# Substitutions in a minibinder against Q553D3

The starting design is a 95-residue minibinder that lays a four-stranded sheet across a helical surface of its target, the protein with UniProt accession Q553D3. Every structure and binding effect described here is computed, and none has been measured.

Target sequence, possibly one domain of the protein: NRFKSVNELYSTELSYLNSLLILRDFYFIPMEVEARVTKLFKSEEINKVFSNLKSILQISTEITHLLEERLSVSPVKIGDIFVKFAPIFKIYVEYVNNFDKVAPQLKAMTENPQSKKFFSEQRNKSRVATDINSLLIMPVQRCPRYELLLREILKHTQEDHVEFKNIKSAYESIKDINKYINDR

Starting binder sequence: GSRVMILVIVMGDSPEKLREFAERVIEEARKLAEKLGGKITVVVTEDGNRLLIVITVEGLTPEEAKEIAERLKELAEELAKKLGLEVYIIVEIEK

Predicted starting complex, target first:
């Protein structure tokens, strides 16, 4: 039903945000500290790995907060959020286009045994079983998933529902963004 | 009371113009929040040639929330135009 599909959008956004926070707190920030203190990493290496992760994290933070607020009010209205955010999802192009360079960069960095040890230690601290590559691919996958989630919500939204126009607009806008990203 | 969130994404090749943009928008936001008795929070994220500025003001009447949103949106749009910067602005007013 519609309620179930809207809750899935929220629960997967929260899970996505948590993964982005793991990337920030257990990898990005500690790597910046090591770059300053021990010189284990160069800033340019860190930037190649993470690209514009900070922008993506902030956007997901705001979407999560808005979804939480909207789910506490009836009737539930969330389509306008995605209509408003669709133009800024173009920043995902930068992340996606950089992604092919991430695994080679990490491989080059881990040729240094101290760097390899660092990544292993941070993974243990994060209590996430997968390696950093599995977390870094999640933004690549998110916009396609938004499209599928919005399509499912639209499927369960009757044409005379107050949300129909906005959900349809959101779906069409995200579909266009995904085409834009794929054509690059 | 009412809560307003203003997300401003500003982009350009001049770090100095980006800094000027941020300083002026944030300063005006703080002045408006103080005048109206609202509690303001500002988060700035620097990311390459862009800044993400999130301004949240709480403790306002619905009319005050609309006033702050309109004035900050207008300032950000006018200032971005003057400085030759690209800007995207999202405004949400919540109960």
């Amino acid at each position: 039903n519609r309620f179930k599909s809207v809750n899935e959008l929220y629960s997967t956004e929260l899970s996505y945000l948590n993964s982005l926070l793991i990337l920030r707190d257990f990898y990005f920030i500690p790597m910046e500290v090591e770059a300053r203190v021990t010189k284990l990493f160069k800033s340019e290496e860190i930037n190649k790995v993470f690209s514009n992760l900070k922008s993506i994290l902030q956007i997901s933070t705001e979407i999560t907060h808005l979804l939480e607020e909207r789910l506490s009010v009836s009737p539930v209205k969330i389509g306008d959020i995605f209509v408003k955010f669709a133009p800024i999802f173009k920043i995902y192009v930068e992340y996606v286009n950089n992604f092919d360079k991430v695994a080679p960069q990490l491989k080059a960095m881990t040729e240094n045994p101290q760097s390899k040890k660092f990544f292993s230690e941070q993974r243990n601290k994060s209590r996430v079983a997968t390696d950093i590559n599995s977390l870094l691919i999640m933004p690549v996958q998110r916009c396609p998933r938004y499209e599928l989630l919005l399509r499912e919500i639209l499927k369960h939204t009757q044409e005379d529902h107050v949300e129909f126009k906005n959900i349809k607009s959101a779906y069409e806008s995200i579909k266009d963004i995904n085409k834009y990203i794929n054509d690059r | 009371g009412s809560r307003v969130m203003i997300l401003v994404i500003v982009m350009g090749d001049s770090p100095e113009k980006l800094r000027e943009f941020a300083e002026r928008v944030i300063e005006e936001a703080r002045k408006l929040a103080e005048k109206l008795g609202g509690k303001i929070t500002v988060v700035v994220t620097e990311d390459g040639n862009r800044l993400l500025i999130v301004i949240t003001v709480e403790g306002l009447t619905p009319e005050e929330a609309k006033e702050i949103a309109e004035r900050l949106k207008e300032l950000a749009e006018e200032l971005a135009k003057k400085l030759g910067l690209e800007v995207y602005i999202i405004v949400e007013i919540e109960k």

Binder strands 2 and 3 sit against target N52, K54, S55, Q58 and E62. Strands 1 and 4 cover a nonpolar patch around target F85 and I88, and the end of strand 4 reaches target E69 and R70. Each trial alters the reference, meaning the best design so far, and is compared with it. Substitutions are always in the binder.

## Trial 1: D47H

Problem: Binder D47, on strand 2, rests against target N52 and hydrogen-bonds to target S55. What happens with histidine here?

Solution: The variant is far less likely to bind, by the model, and is dropped. It has no reliable placement on the target. The larger ring probably cannot reproduce the hydrogen bonds of the compact carboxylate.

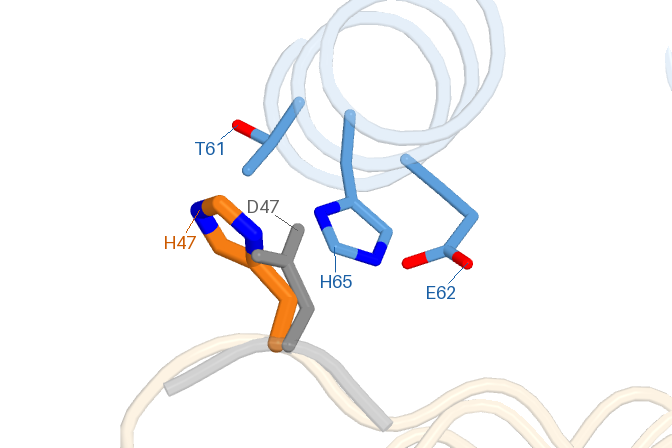
D47H near target T61, E62 and H65, with the old binder laid onto the new pose (old side chain gray, new one orange, target residues blue). These views use one predicted model apiece and draw its polar contacts as dashes; only those that persist from model to model count as bonds in the text.

## Trial 2: M5R

Problem: Binder M5, on strand 1, only grazes target E62 and L66. How does arginine compare?

Solution: This design is expected to be a far stronger binder and becomes the reference. R5 forms a salt bridge with target E62 and leans on target H65, while binder R3 pairs with target E69. Matching an acidic surface with positive charge likely outweighs the polar links lost at target K84.

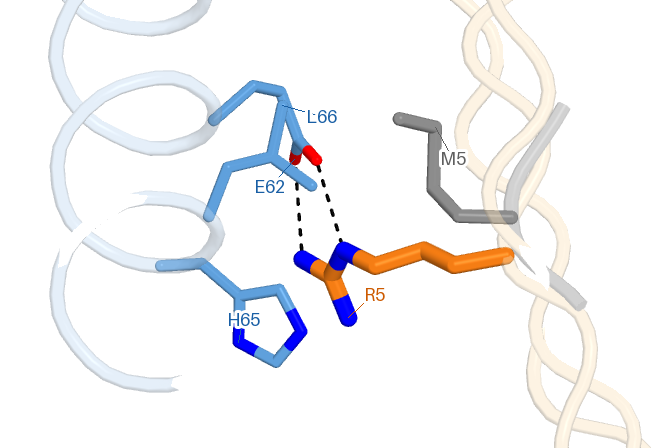
M5R beside target E62, H65 and L66.

## Trial 3: R5K/M11R

Problem: Binder R5 contacts target E62 and H65, while M11, farther along strand 1, has no steady partner. What do lysine and arginine do in their places?

Solution: The model makes binding far less likely, so the reference stays. No dependable pose emerges, leaving no contacts to explain the result or separate the substitutions.

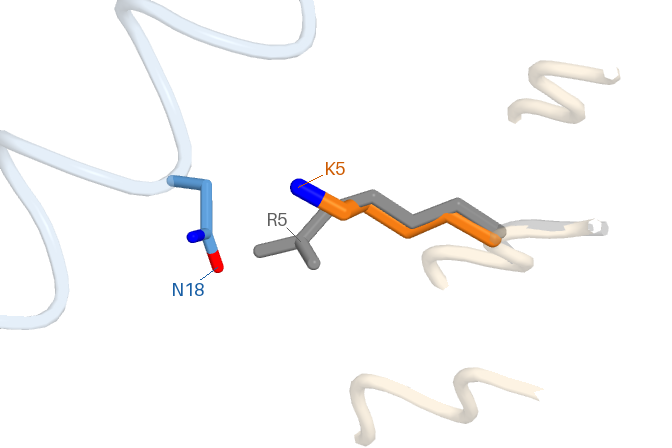
R5K near target N18, with the old binder laid onto the new pose.

## Trial 4: R5K/I9L

Problem: Binder R5 pairs with target E62, and I9, on strand 1, touches target I88 and I91. What follows from a conservative substitution at each?

Solution: A weaker binder is expected, and neither substitution is kept. K5 retains the salt bridge and L9 touches both isoleucines, but packing thins elsewhere, including between binder Y88 and target I88. A subtle change of fit may be responsible.

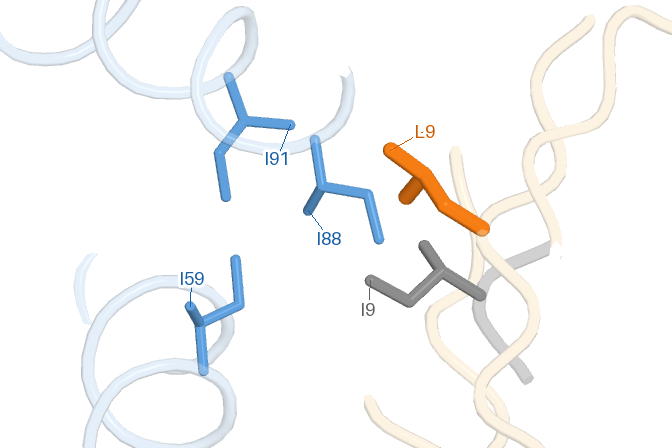
I9L beside target I59, I88 and I91.

## Trial 5: R5K/I90W

Problem: Binder I90, on strand 4, lies against target K84, F85 and I88. What if it becomes tryptophan while R5, the partner of target E62, becomes lysine?

Solution: The pair is expected to give a far weaker binder and is set aside. K5 keeps its salt bridge, and W90 touches target L66, K84 and F85. Binder I9 loses target I88 and I91, suggesting that the bulky ring disturbs neighbouring packing.

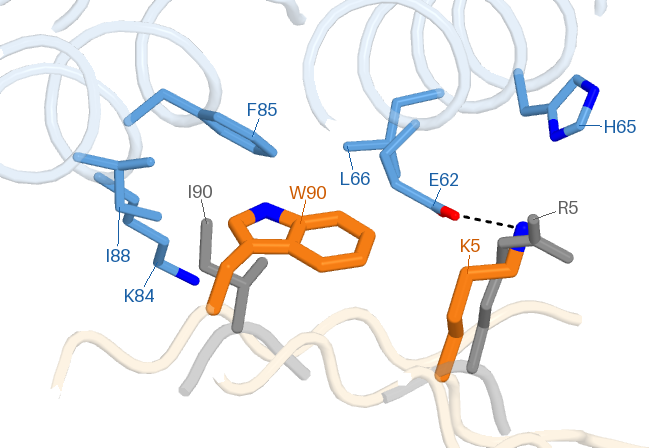
I90W and R5K among target E62, H65, L66, K84, F85 and I88.

## Trial 6: I9M/M11E

Problem: Binder I9 touches target I88 and I91, and M11 makes no lasting contact. How do methionine at 9 and glutamate at 11 fare?

Solution: The design is slightly more likely to bind, by the model, and both substitutions carry forward. M9 keeps both isoleucines and adds target K90, with which E11 forms a salt bridge. Engaging that lysine plausibly helps, though the credit cannot be divided.

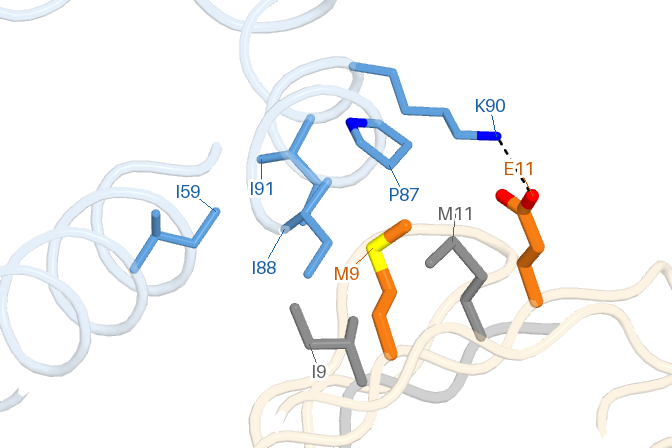
I9M and M11E with target I59, P87, I88, K90 and I91.

## Trial 7: R5K/L52F

Problem: Binder L52, on strand 3, meets target S55 and I91, and binder R5 meets target E62 and H65. What comes of phenylalanine at 52 with lysine at 5?

Solution: Binding is about as likely as before, by the model, and the reference stands. K5 holds the salt bridge, while F52 keeps target S55 and exchanges I91 for Q58 and I59. Gains and losses appear to cancel.

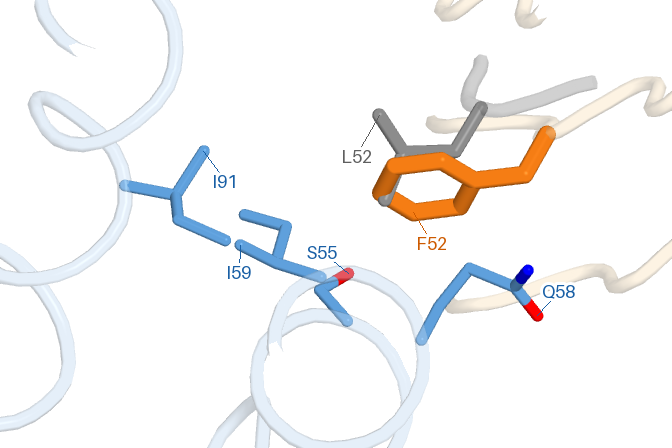
L52F beside target S55, Q58, I59 and I91.

## Trial 8: R5K/M9F/E11M

Problem: Binder R5 and E11 pair with target E62 and K90 respectively, and binder M9 touches target I88, K90 and I91. What if all three change?

Solution: A far weaker binder is expected, so none is retained. The pose shifts. K5 still pairs with target E62 and F9 touches target I88 and I91, but neither F9 nor M11 holds target K90. The lost charge pair or the rigid ring could be responsible.

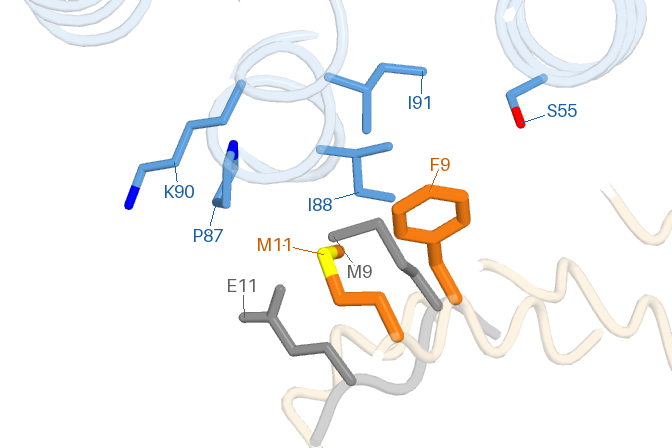
M9F and E11M with target S55, P87, I88, K90 and I91.

## Trial 9: R5K

Problem: Binder R5 bridges to target E62 and rests on H65. What does lysine do alone?

Solution: By the model, the variant is about equally likely to bind, and R5 stays. K5 preserves the salt bridge without touching target H65, so positive charge seems to be what matters. This points to the accompanying substitutions as the likelier causes of the earlier setbacks involving R5K.

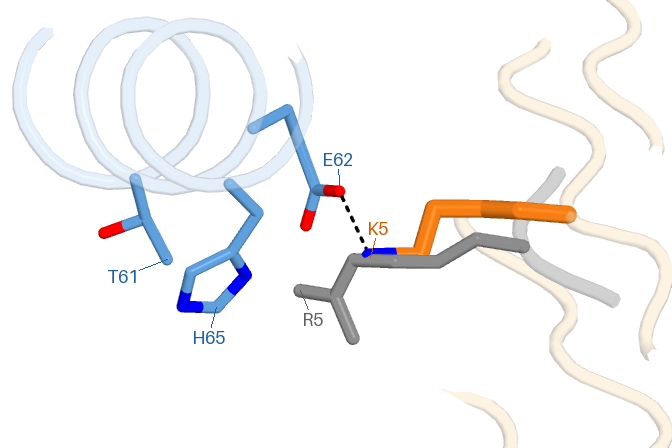
R5K beside target T61, E62 and H65.

## Trial 10: E92L

Problem: Binder E92, on strand 4, touches target L66 and forms a salt bridge with target R70. What is the effect of leucine?

Solution: The variant is expected to be a far weaker binder and is discarded. L92 still touches L66 but cannot pair with R70, and binder D47 loses a hydrogen bond to target S55. Nonpolar contact apparently cannot replace the charge pair.

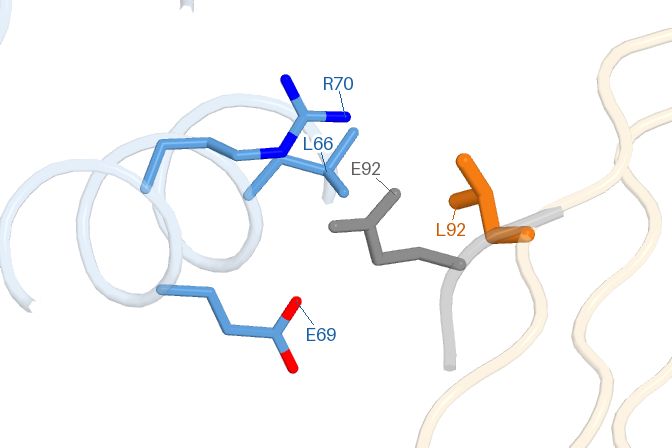
E92L beside target L66, E69 and R70.

## Trial 11: E94Y

Problem: Binder E94, on strand 4, lies against target E69, which is also negative. How does tyrosine do there?

Solution: The design is more likely to bind, by the model, and becomes the reference. Y94 settles against target H65 and E69. It probably relieves charge repulsion while offering a broad ring for packing.

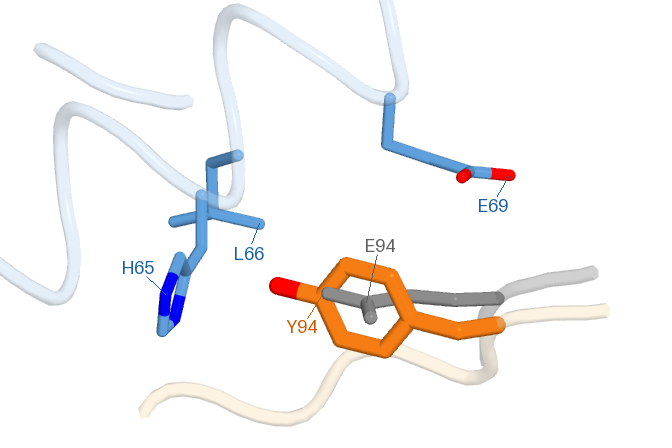
E94Y beside target H65, L66 and E69.

## Trial 12: L52M/Y88E

Problem: Binder L52 touches target S55 and I91. Binder Y88, on strand 4, covers target P87, I88 and K90 and hydrogen-bonds to that lysine. What do methionine and glutamate bring?

Solution: Binding becomes far less likely, by the model, and the reference is unchanged. M52 touches target S55, Q58 and I59. E88 keeps target P87 and I88, but binder positions 9, 11 and 88 all lose target K90. Removing the tyrosine is a plausible cause, though it is not tested alone.

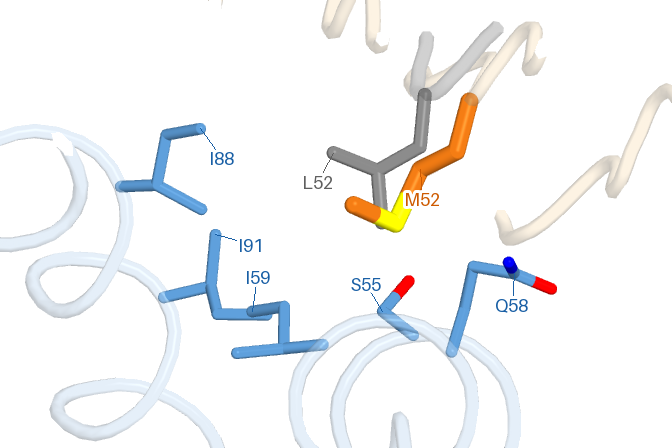
L52M among target S55, Q58, I59, I88 and I91.

## Trial 13: V8I/L52F/Y94R

Problem: Binder V8, on strand 1, has no steady target contact, while L52 meets target S55 and I91, and binder Y94 meets target H65 and E69. How does replacing all three turn out?

Solution: A slightly weaker binder is expected, and the set is not adopted. I8 makes no steady contact either, F52 touches target S55, Q58 and I59, and R94 touches target E69 without forming a salt bridge. Losing the ring against target H65 may contribute, but the effects cannot be separated.

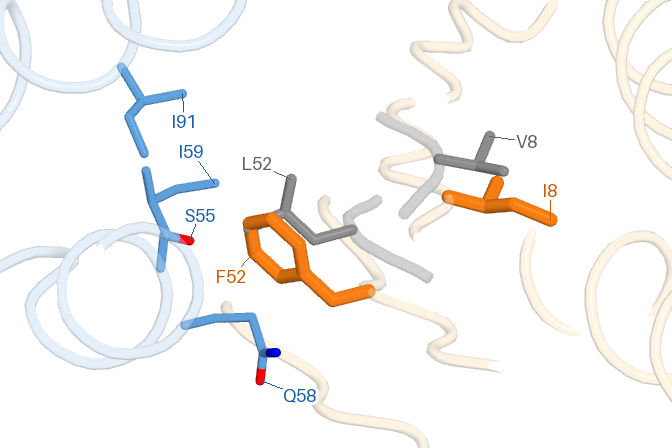
L52F and V8I, shown with target S55, Q58, I59 and I91.

## Trial 14: R5K/V54L

Problem: Binder R5 pairs with target E62, and V54, on strand 3, sits against target Q58 and E62. What happens with lysine and leucine?

Solution: The variant is expected to be about as strong a binder as the reference, which stays. K5 keeps the salt bridge and hydrogen-bonds to target H65, while L54 retains only target E62. This spot seems to tolerate a somewhat larger aliphatic side chain.

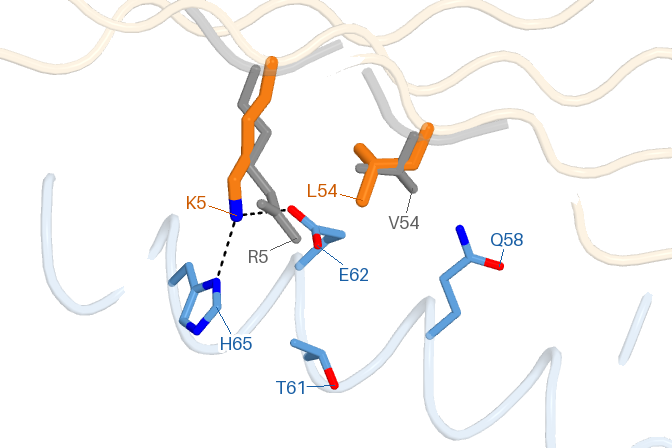
R5K and V54L with target Q58, T61, E62 and H65.

## Trial 15: I90L

Problem: Binder I90 contacts target K84, F85 and I88. How does its isomer leucine compare?

Solution: The model finds binding about equally likely, and I90 remains. L90 trades target I88 for L66, and binder E86 gains a salt bridge with target K90. Tryptophan makes the same trade in trial 5, so its bulk is the likelier problem there.

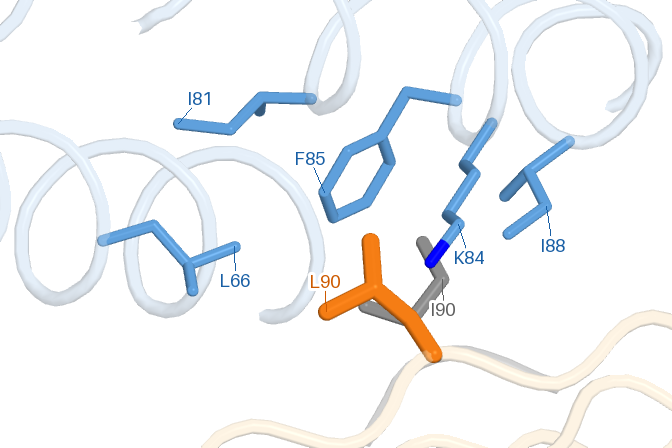
I90L among target L66, I81, K84, F85 and I88.

## The final design: M5R/I9M/M11E/E94Y

The best design overall comes from trial 11. It is expected to be a far stronger binder than the start, and its interface is predicted with confidence.

Final binder sequence: GSRVRILVMVEGDSPEKLREFAERVIEEARKLAEKLGGKITVVVTEDGNRLLIVITVEGLTPEEAKEIAERLKELAEELAKKLGLEVYIIVEIYK

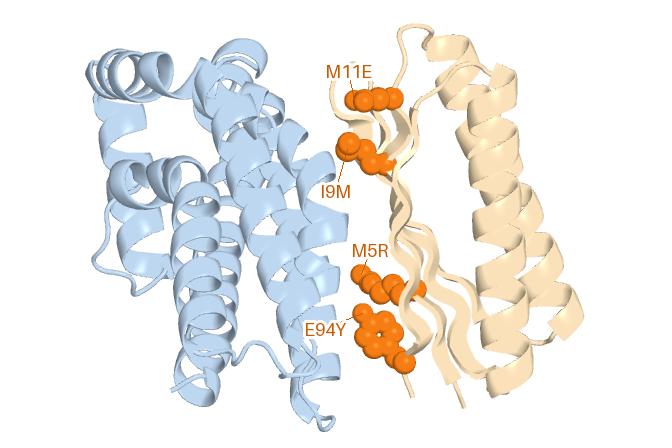
The final complex, with the target pale blue, the binder pale orange and the side chains that differ from the start as orange spheres.

## What this target wants from a binder

The predictions favor a nonpolar centre bordered by matched charges. Binder L7, M9, Y88 and I90 cover the patch formed by target F85, P87 and I88, while binder L52 and V54 pack alongside. Medium-sized nonpolar side chains suit positions 9, 54 and 90, although leucine at 9 appears less favorable than isoleucine. Position 52 also accepts phenylalanine.

Around that centre, the predictions favor arginine or lysine at 5 for target E62, glutamate at 92 for target R70, and aspartate at 47 for target N52 and S55. Tyrosine suits position 94, against target H65 and E69. Glutamate at 11 and tyrosine at 88 both engage target K90, though the evidence for them comes from combined substitutions.

The clearest things to avoid are histidine at 47, loss of the acid at 92, loss of the positive charge at 5, and glutamate at 94 facing target E69. Less certainly, the predictions also disfavor large rings at 9 or 90, arginine at 11 and glutamate at 88.